# Nanobody recognition of a Mesorhizobium response regulator

A surface that mixes aliphatic side chains, backbone polar groups and arginines poses a chemical problem: a binder must cover the nonpolar parts without burying the polar ones unpaired. The site studied here, on a response regulator from Mesorhizobium (possibly a single domain of the protein), was such a surface. All structures were modelled, and every statement about binding is a prediction drawn from those models rather than a measurement.

Target sequence: MGVEKQTVLVLEDEVLISMDVEEALIEAGFHVAALRSCVDAAAFLADHRPDAAVLDVRLTDGDCSAIARHLVDQGVPFVVHTGMISEGQDPVFLLGARVTKPAGATAIVDRVKALLTVA

Starting nanobody (VHH) sequence: QVQLQESGGGLEQPGGSLRLSCATSGVSSRIYGMGWYRQAPGKQRELVATFPHVYGINYADFVEGRFTISRDNAKNTVYLQMNGLRPEDTAVYYCHAIIFNYPADEFLQYWGQGTQVTVSS

In silico complex, binder last:
């Protein structure tokens, strides 16, 4: 029996925020796949199924609604990290757990743990 | 055509209980989330409780353990058991669902007509 770390996909358009979230998740015992574009995320998801994800609504090459739809189809829970909640956003984001700014990396990690710990 | 039908609202005294029901009909696709929102006069609509398909139940902080959401999968019905009612719980309670529309390849939101909950002061 070995130690099996759960994998968290992190999609974040700001490098420093992404590094903070990745470091906090690693310290919490997760394996992290940190990506910054919809194209890279789609390629990752074609070959991998993460245990959870942290999504920014906007990435360098567009919003992540298509990625969120893929995660829903795969049954993967996700956190939506956003500075603004808009009624114009794809309703798929309502299927994720929201963490609004100015929440820090600790709040995101706590929400990820909650999503992966079924009470 | 998708319809959400709420029932169970009414007038109660502080400390009382009500059970809201929301039945869905006309659904040909998977329901990905159901829940309850509320709106008091002059206030914005706010989340009370949701039951997303992919993870566990989410309650707003103001619920403070007084309300319990539950689901009857065979009936596509969601319930909100409201205990320890307070005057500030007075609002119209709306059922909400998120359903995937395969022909349009998109998620859509649906709302019920609302049911009034009034807790006397």
């Amino acid at each position: 029996m070995g130690v099996e770390k759960q994998t968290v996909l992190v999609l974040e358009d700001e490098v420093l925020i992404s590094m903070d979230v990745e470091e906090a998740l690693i310290e919490a015992g997760f394996h992290v796949a940190a990506l910054r574009s919809c194209v890279d995320a789609a390629a990752f998801l074609a070959d991998h199924r993460p245990d959870a994800a942290v999504l920014d609504v906007r990435l360098t090459d567009g919003d992540c609604s298509a990625i969120a739809r893929h995660l829903v189809d795969q049954g993967v829970p996700f956190v939506v990290h956003t500075g603004m909640i808009s009624e114009g956003q794809d309703p798929v984001f309502l299927l994720g757990a929201r963490v609004t700014k100015p929440a820090g990396a600790t709040a995101i990690v706590d929400r990820v743990k909650a999503l992966l710990t079924v009470a | 055509q998708v319809q959400l039908q709420e029932s169970g609202g009414g007038l109660e005294q502080p400390g009382g209980s009500l059970r809201l029901s929301c039945a869905t009909s006309g659904v040909s696709s998977r329901i990905y989330g159901m829940g309850w929102y509320r709106q008091a006069p002059g206030k914005q609509r706010e989340l009370v409780a949701t039951f997303p398909h992919v993870y566990g139940i989410n309650y707003a902080d103001f619920v403070e353990g007084r309300f319990t959401i539950s689901r009857d999968n065979a009936k596509n019905t969601v319930y909100l058991q409201m205990n320890g009612l307070r005057p500030e719980d007075t609002a119209v309670y709306y059922c909400h669902a998120i359903i995937f529309n395969y022909p349009a390849d998109e998620f859509l939101q649906y709302w019920g007509q609302g049911t009034q909950v009034t807790v006397s002061s």

Residues are numbered sequentially along each chain, not by an antibody scheme. Each candidate carried one substitution and was compared with the baseline, the best design up to that point.

At the outset, the binder's Tyr32 in CDR1 lay against the target's Val72 and Leu95, and its Tyr55 in CDR2 met the target's Pro77. In CDR3, Ile98, Phe107 and Gln109 covered a helical surface formed by the target's Arg69, Pro91, Val92, Leu94 and Leu95.

## CDR3 and the helical surface

The first candidate, I98V, shortened a CDR3 side chain that rested on the target's Leu94 and Leu95. Predicted binding was essentially unchanged, and isoleucine stayed. Valine kept both leucines and also touched the target's Pro91, suggesting that the smaller β-branched residue covered this patch adequately.

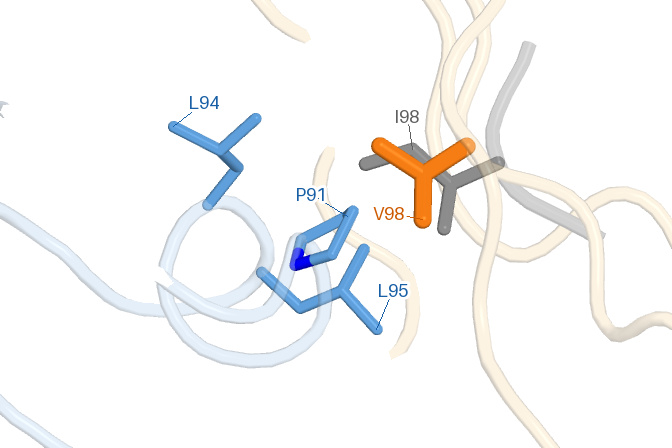
I98V beside the target's Pro91, Leu94 and Leu95, with the old side chain gray, the new one orange and target residues blue. Here and below, any dashes link polar atoms that lie close in one sampled model; only those that persist from model to model count as bonds in the text.

Q109K put a positive charge in place of the CDR3 glutamine that lay against the target's Pro91. The substitution was predicted to impair binding. The complex could not be modelled with confidence, so a penalty for bringing charge near a nonpolar surface was only a possible explanation.

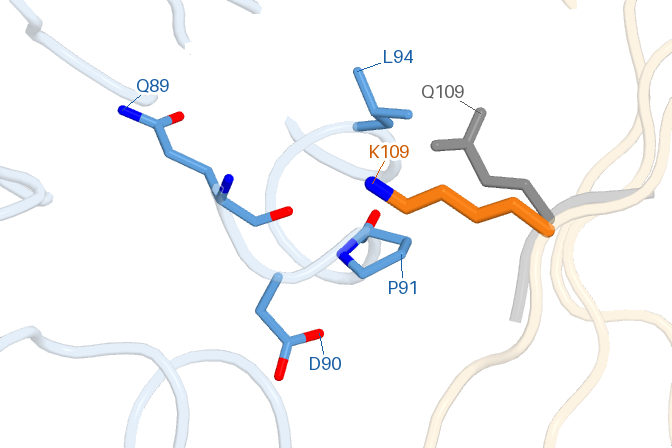
Q109K laid onto the earlier design's pose, with the target's Gln89, Asp90, Pro91 and Leu94.

I98L exchanged the isoleucine on the target's Leu94 and Leu95 for its isomer. Predicted binding was weaker, and no reliable pose emerged. Since valine had been tolerated and leucine had not, branching at the β-carbon may have mattered more than size.

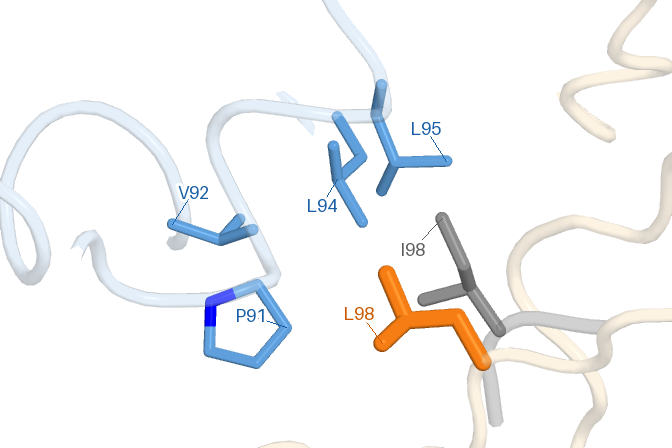
I98L with the target's Pro91, Val92, Leu94 and Leu95.

## The CDR2 turn

Y55L replaced the aromatic ring that met the target's Pro77 with an aliphatic group. This made no appreciable difference to predicted binding and was not kept. Leucine touched the target's Pro77, Gly96, Ala97 and Leu115, while the binder's Val54 settled against the target's Gly75. A wider spread of contacts did not in itself make a better interface.

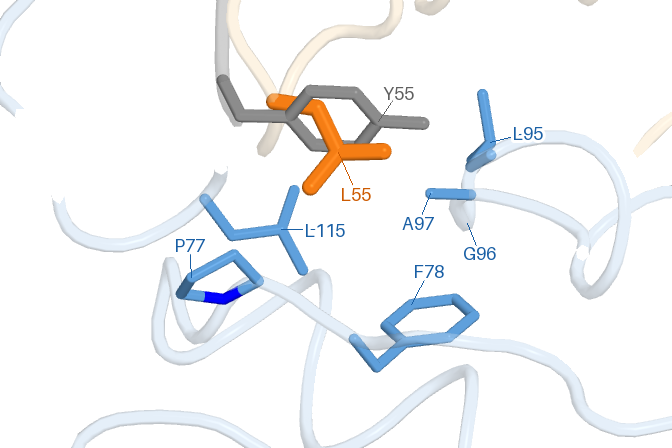
Y55L with the target's Pro77, Phe78, Leu95, Gly96, Ala97 and Leu115.

V54T introduced a hydroxyl where the binder's valine only grazed the target's Val72, Gly75, Pro77 and Leu95. Predicted binding held level, leaving the baseline as it was. Threonine brushed Val72 and Gly75, and so loose a contact probably could not discriminate between residues of similar shape.

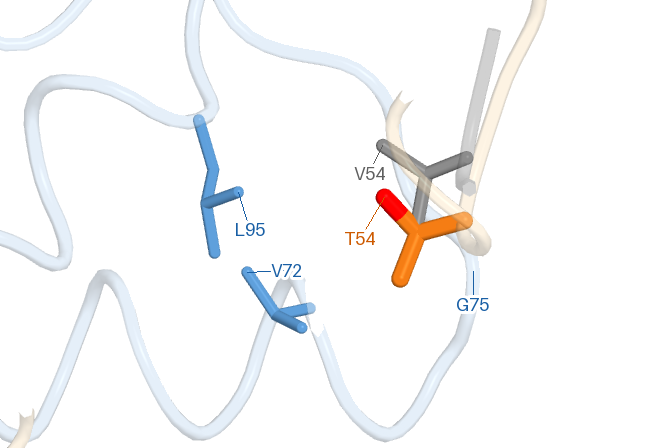
V54T with the target's Val72, Gly75 and Leu95.

Y55P substituted proline for the tyrosine on the target's Pro77. Predicted binding was stronger, and this candidate became the baseline. Proline lay against the target's Val118, but the changes extended to its neighbors. The binder's Pro52 now met the target's Gly96, and its His53 both packed against the target's Leu95 and formed a backbone-to-backbone hydrogen bond with it. Proline restricts backbone rotation, so it may have held CDR2 in a shape that suited this stretch of the target.

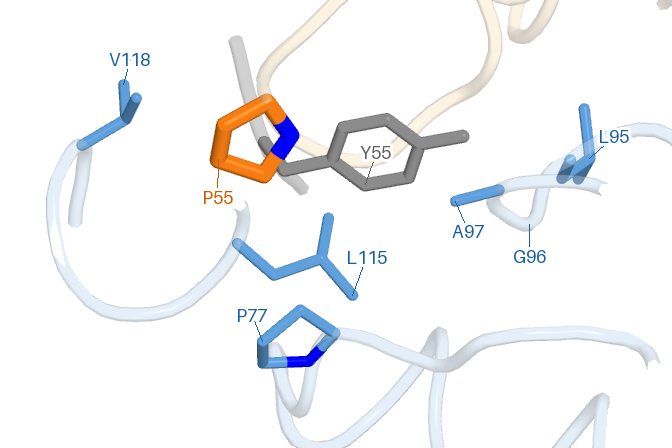
Y55P with the target's Pro77, Leu95, Gly96, Ala97, Leu115 and Val118.

P55R exchanged that proline, seated on the target's Val118, for a long, charged side chain. Predicted binding weakened. Arginine merely skimmed the target's Leu115, Leu116 and Val118. The binder's Pro52 and Val54 both left the target's Gly96, and Val54 also left Ala97. The loop had probably lost its restraint, and these nonpolar neighbors offered the charge no partner.

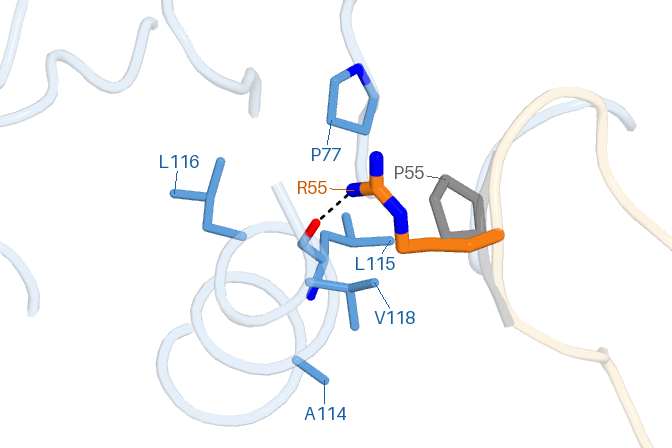
P55R with the target's Pro77, Ala114, Leu115, Leu116 and Val118.

P55V placed a small hydrocarbon side chain at the same position beside the target's Val118. It too was predicted to impair binding, so proline remained. Valine reached the target's Pro77 and Leu115, and the binder's Val54 met Gly75. However, the backbone bond from His53 to the target's Leu95 disappeared, as did the packing of Pro52 and Val54 on the target's Gly96. With neither leucine nor valine matching proline, loop geometry was a likelier explanation than hydrophobicity.

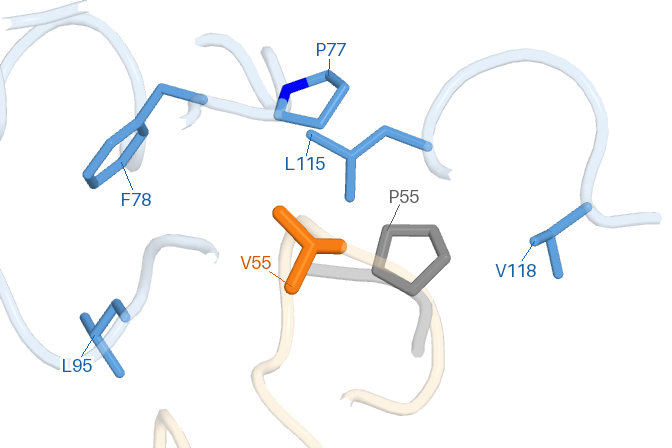
P55V with the target's Pro77, Phe78, Leu95, Leu115 and Val118.

## Around the target's arginines

D105W replaced the CDR3 aspartate that formed a salt bridge with the target's Arg69. Predicted binding was far weaker, and the model gave no trustworthy arrangement of the two proteins. Tryptophan can stack against arginine but cannot balance its charge. The lost ion pair and the added bulk were both plausible causes.

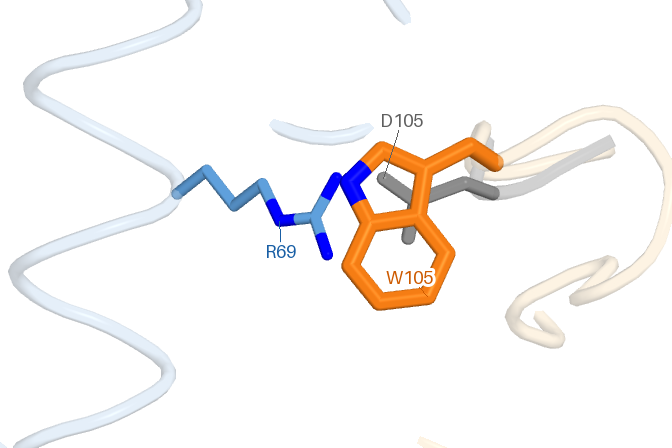
D105W with the target's Arg69.

N58S shortened a well-connected CDR2 residue. Asn58 had hydrogen-bonded to the target's Arg111 and to the backbone of Gly96 and Arg98, while packing against Ala97 and Arg98. The substitution was predicted to impair binding. Serine scarcely reached Arg111, and the binder shifted. Its Pro52 left the target's Leu95 and Gly96, and His53 lost its backbone bond to Leu95. New contacts, from His53 to the target's Val72 backbone, Val54 to Gly75 and Gln109 to Leu94, did not compensate. Serine was probably too short to bridge the same polar groups.

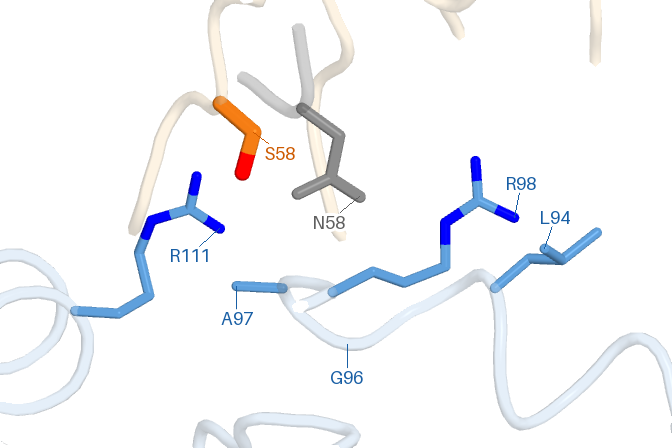
N58S with the target's Leu94, Gly96, Ala97, Arg98 and Arg111.

I57L altered a CDR2 residue whose backbone hydrogen-bonded to the target's Arg111. Here, too, predicted binding was weaker. Leucine made no lasting contact, and the pose moved: the binder's Gln109 gained the target's Leu94, but Pro52 lost Leu95 and Gly96, and His53 lost its backbone bond to Leu95. Leucine has the same backbone groups as isoleucine, so the effect was presumably indirect, perhaps through the preference of β-branched residues for an extended chain.

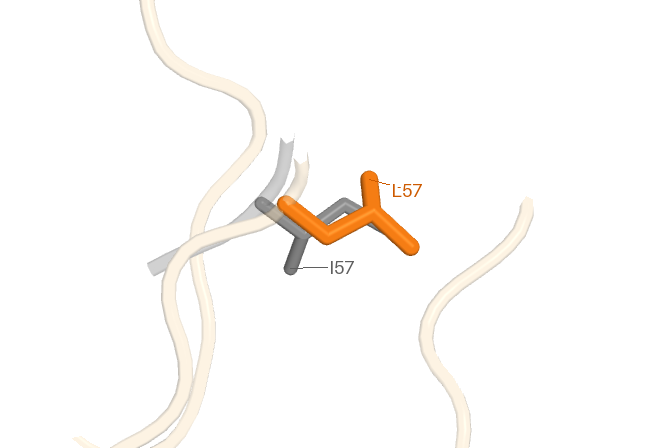
I57L with the old binder laid onto the new pose and no target residue near enough to be drawn.

## CDR2 along Leu95 and Gly96 of the target

P52L gave a larger, more flexible side chain to a CDR2 position that lay against the target's Leu95 and Gly96. It was predicted to improve binding and joined Y55P in the baseline. Leucine packed on the target's Gly96 and Ala97, and the loop rearranged. The binder's His53 gained a hydrogen bond to the target's Val76 backbone and a contact with Phe78, while Val54 moved from the target's Gly96, Ala97 and Leu115 to Gly75. The benefit may have come as much from reseating His53 as from the leucine itself.

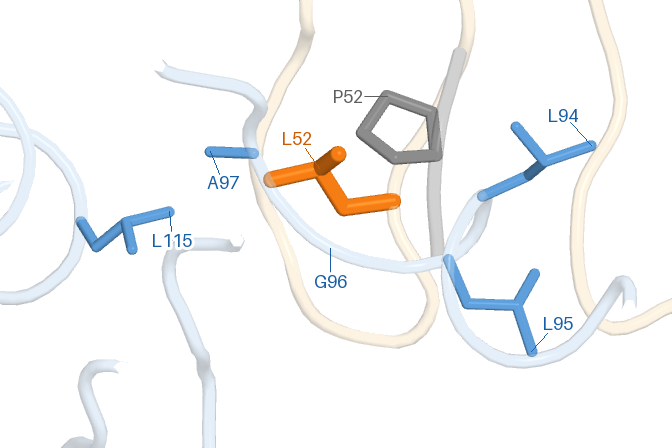
P52L with the target's Leu94, Leu95, Gly96, Ala97 and Leu115.

H53L removed the imidazole from that reseated residue. The histidine had packed against the target's Val72, Gly75, Phe78 and Leu95, with hydrogen bonds to the Val76 backbone and, through its own backbone, to that of Leu95. Predicted binding fell sharply. Leucine found no stable contact, although the binder's Leu52 picked up the target's Leu95 and Pro55 picked up Leu115. This largely nonpolar niche apparently needed a flat side chain that could also satisfy a backbone polar group.

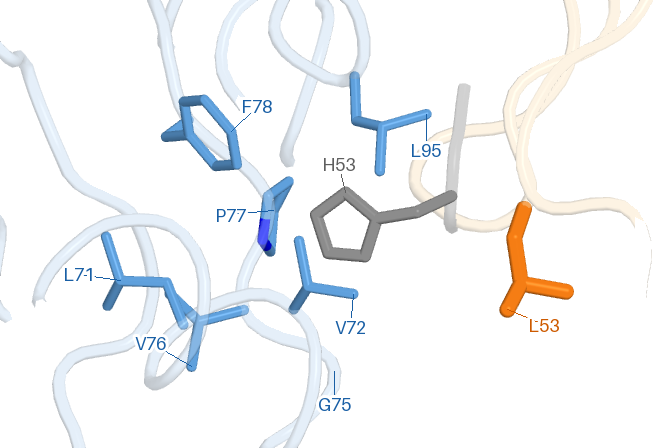
H53L with the target's Leu71, Val72, Gly75, Val76, Pro77, Phe78 and Leu95.

## CDR2 beside Arg111 and Leu115 of the target

N58H put a ring in place of the asparagine, which in this baseline retained just its hydrogen bond to the target's Arg111. Much weaker binding was predicted. Histidine only brushed the target's Ala97, Arg111 and Leu115. The binder's Leu52 gained the target's Leu95, but His53 lost Val72, Phe78 and its bond to Val76. A poorly fitting ring at position 58 may have dislodged the rest of the loop.

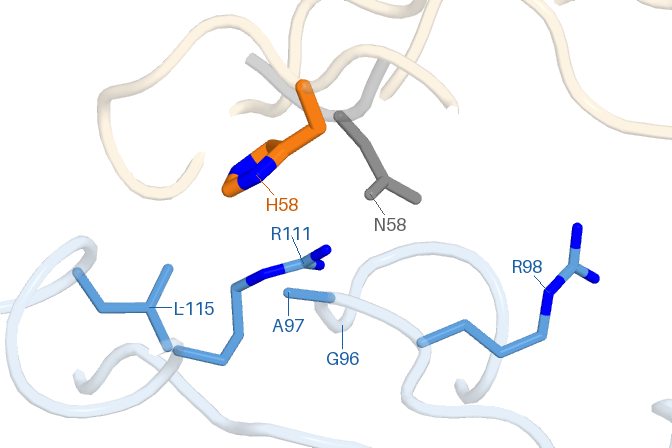
N58H with the target's Gly96, Ala97, Arg98, Arg111 and Leu115.

N58E replaced the same amide, hydrogen-bonded to the target's Arg111, with a longer acidic side chain. Predicted binding was stronger, and the substitution was carried forward with P52L and Y55P. Glutamate formed a salt bridge with Arg111, packed on the target's Ala97 and hydrogen-bonded to its Arg98 backbone. The binder's framework residue Tyr37 also gained a hydrogen bond to Arg98. Glutamate seemed to supply a combination of reach, flexibility and complementary charge that serine, histidine and asparagine lacked.

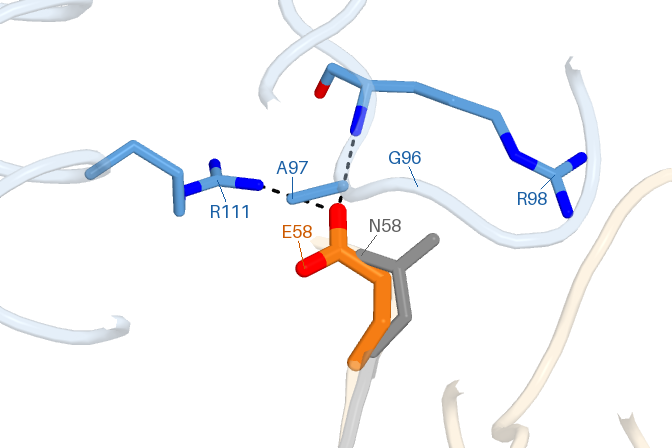
N58E with the target's Gly96, Ala97, Arg98 and Arg111.

G56N added a side chain to a CDR2 glycine that made only glancing contact with the target's Val118. Predicted binding stayed about the same, and glycine was retained. Asparagine packed on the target's Leu115 and hydrogen-bonded to its backbone, while the binder's Leu52 touched the target's Leu95. The contacts alone did not explain why these additions brought no benefit.

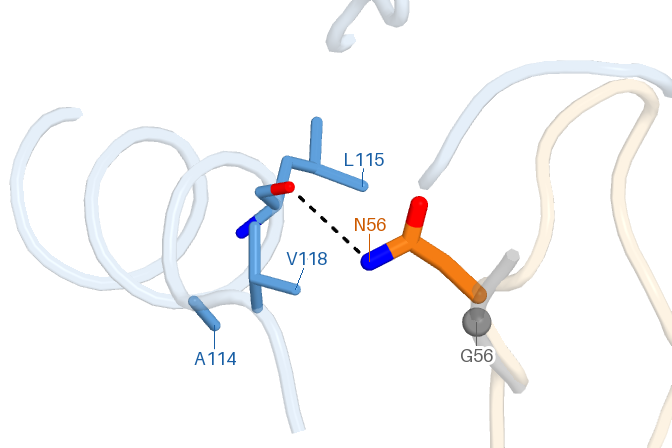
G56N with the target's Ala114, Leu115 and Val118.

## The CDR2 histidine and the CDR3 periphery

H53L was then made in the baseline containing Glu58. Here the histidine packed against the target's Val72, Gly75, Val76, Phe78 and Leu95 and hydrogen-bonded to the Val76 backbone. Once again, predicted binding was far weaker. Leucine had no steady partner, and the binder's Leu52 lost the target's Gly96. The same result in both backgrounds supported a specific role for the imidazole.

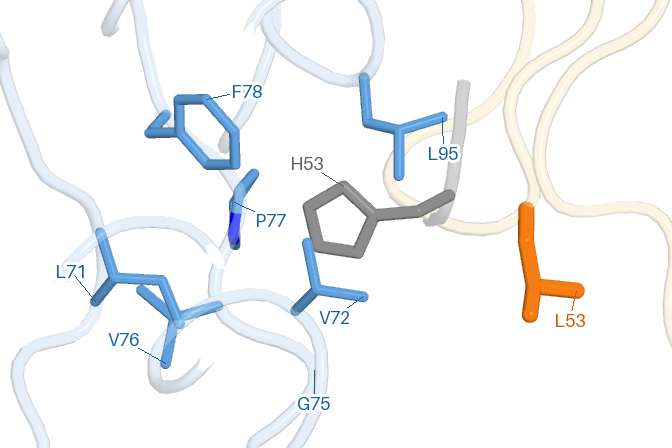
H53L in the Glu58 background, with the target's Leu71, Val72, Gly75, Val76, Pro77, Phe78 and Leu95.

L108K placed a charge on a CDR3 residue that had no persistent contact with the target. Predicted binding was little affected, and the baseline stood. Lysine also stayed clear of the target, which probably explained the tolerance.

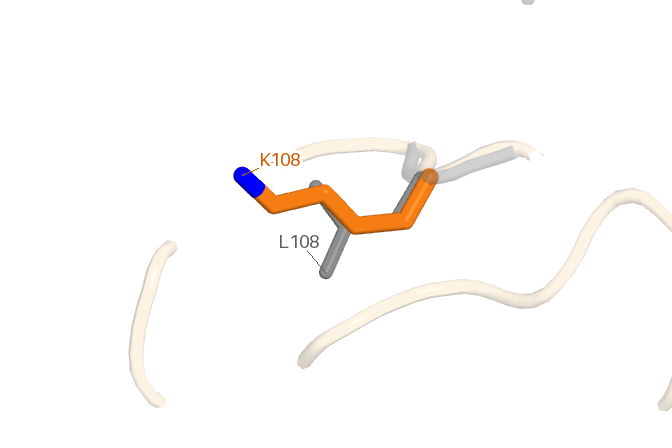
L108K, with no target residue close enough to be drawn.

A104L enlarged another CDR3 residue that lacked a steady contact. The candidate was on a par with the baseline in predicted binding and was not adopted. Leucine likewise failed to engage the target, so its extra nonpolar surface apparently had nothing to cover.

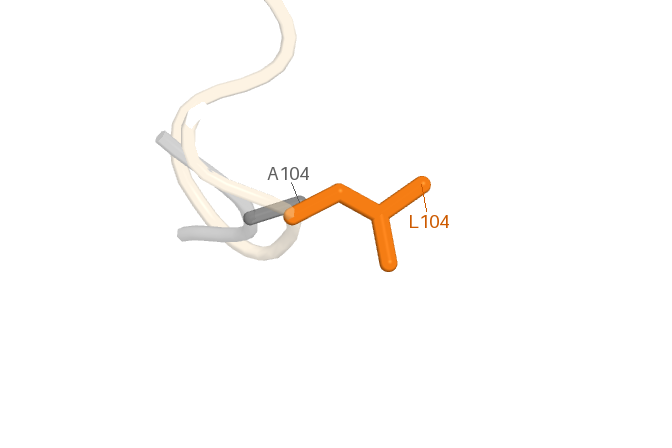
A104L, with no target residue within drawing range.

## The assembled interface

The best design was P52L+Y55P+N58E, with every retained substitution in CDR2. Its predicted binding was far stronger than that of the starting nanobody, although the modelled interface was only moderately confident.

Final sequence: QVQLQESGGGLEQPGGSLRLSCATSGVSSRIYGMGWYRQAPGKQRELVATFLHVPGIEYADFVEGRFTISRDNAKNTVYLQMNGLRPEDTAVYYCHAIIFNYPADEFLQYWGQGTQVTVSS

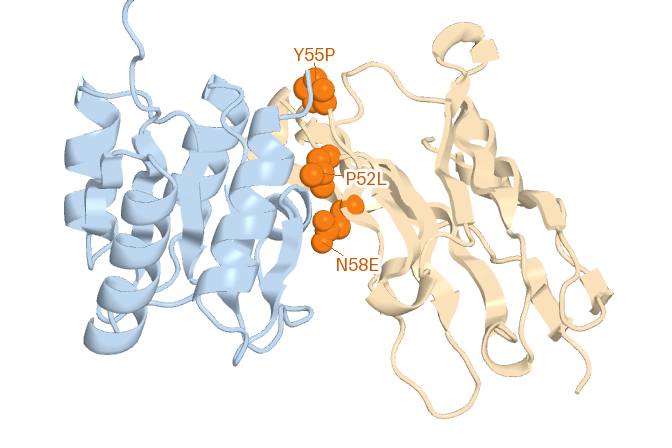
The whole final complex, with the target pale blue, the binder pale orange and the side chains that differ from the start as orange spheres.

The predictions favored a binder that covered the nonpolar surface around the target's Leu95 while pairing the backbone groups and arginines beside it. The binder's Tyr32, Ile98, Phe107 and Gln109 provided much of that cover, though Tyr32 and Phe107 were never varied. Position 98 did best with a β-branched residue, and position 109 preferred glutamine to lysine.

In CDR2, the models favored leucine at 52 over the target's Gly96, histidine at 53 to combine packing with a hydrogen bond to the target's Val76 backbone, proline at 55, probably to shape the loop, and isoleucine at 57. Acidic residues suited the positions facing arginines: Glu58 at the target's Arg111, and Asp105 at its Arg69, although that contact was a backbone hydrogen bond in the final model.

The substitutions tried at 54, 56, 104 and 108 made little predicted difference. Those to avoid were leucine at 53, 57 or 98, arginine or valine in place of Pro55, serine or histidine at 58, tryptophan at 105 and lysine at 109.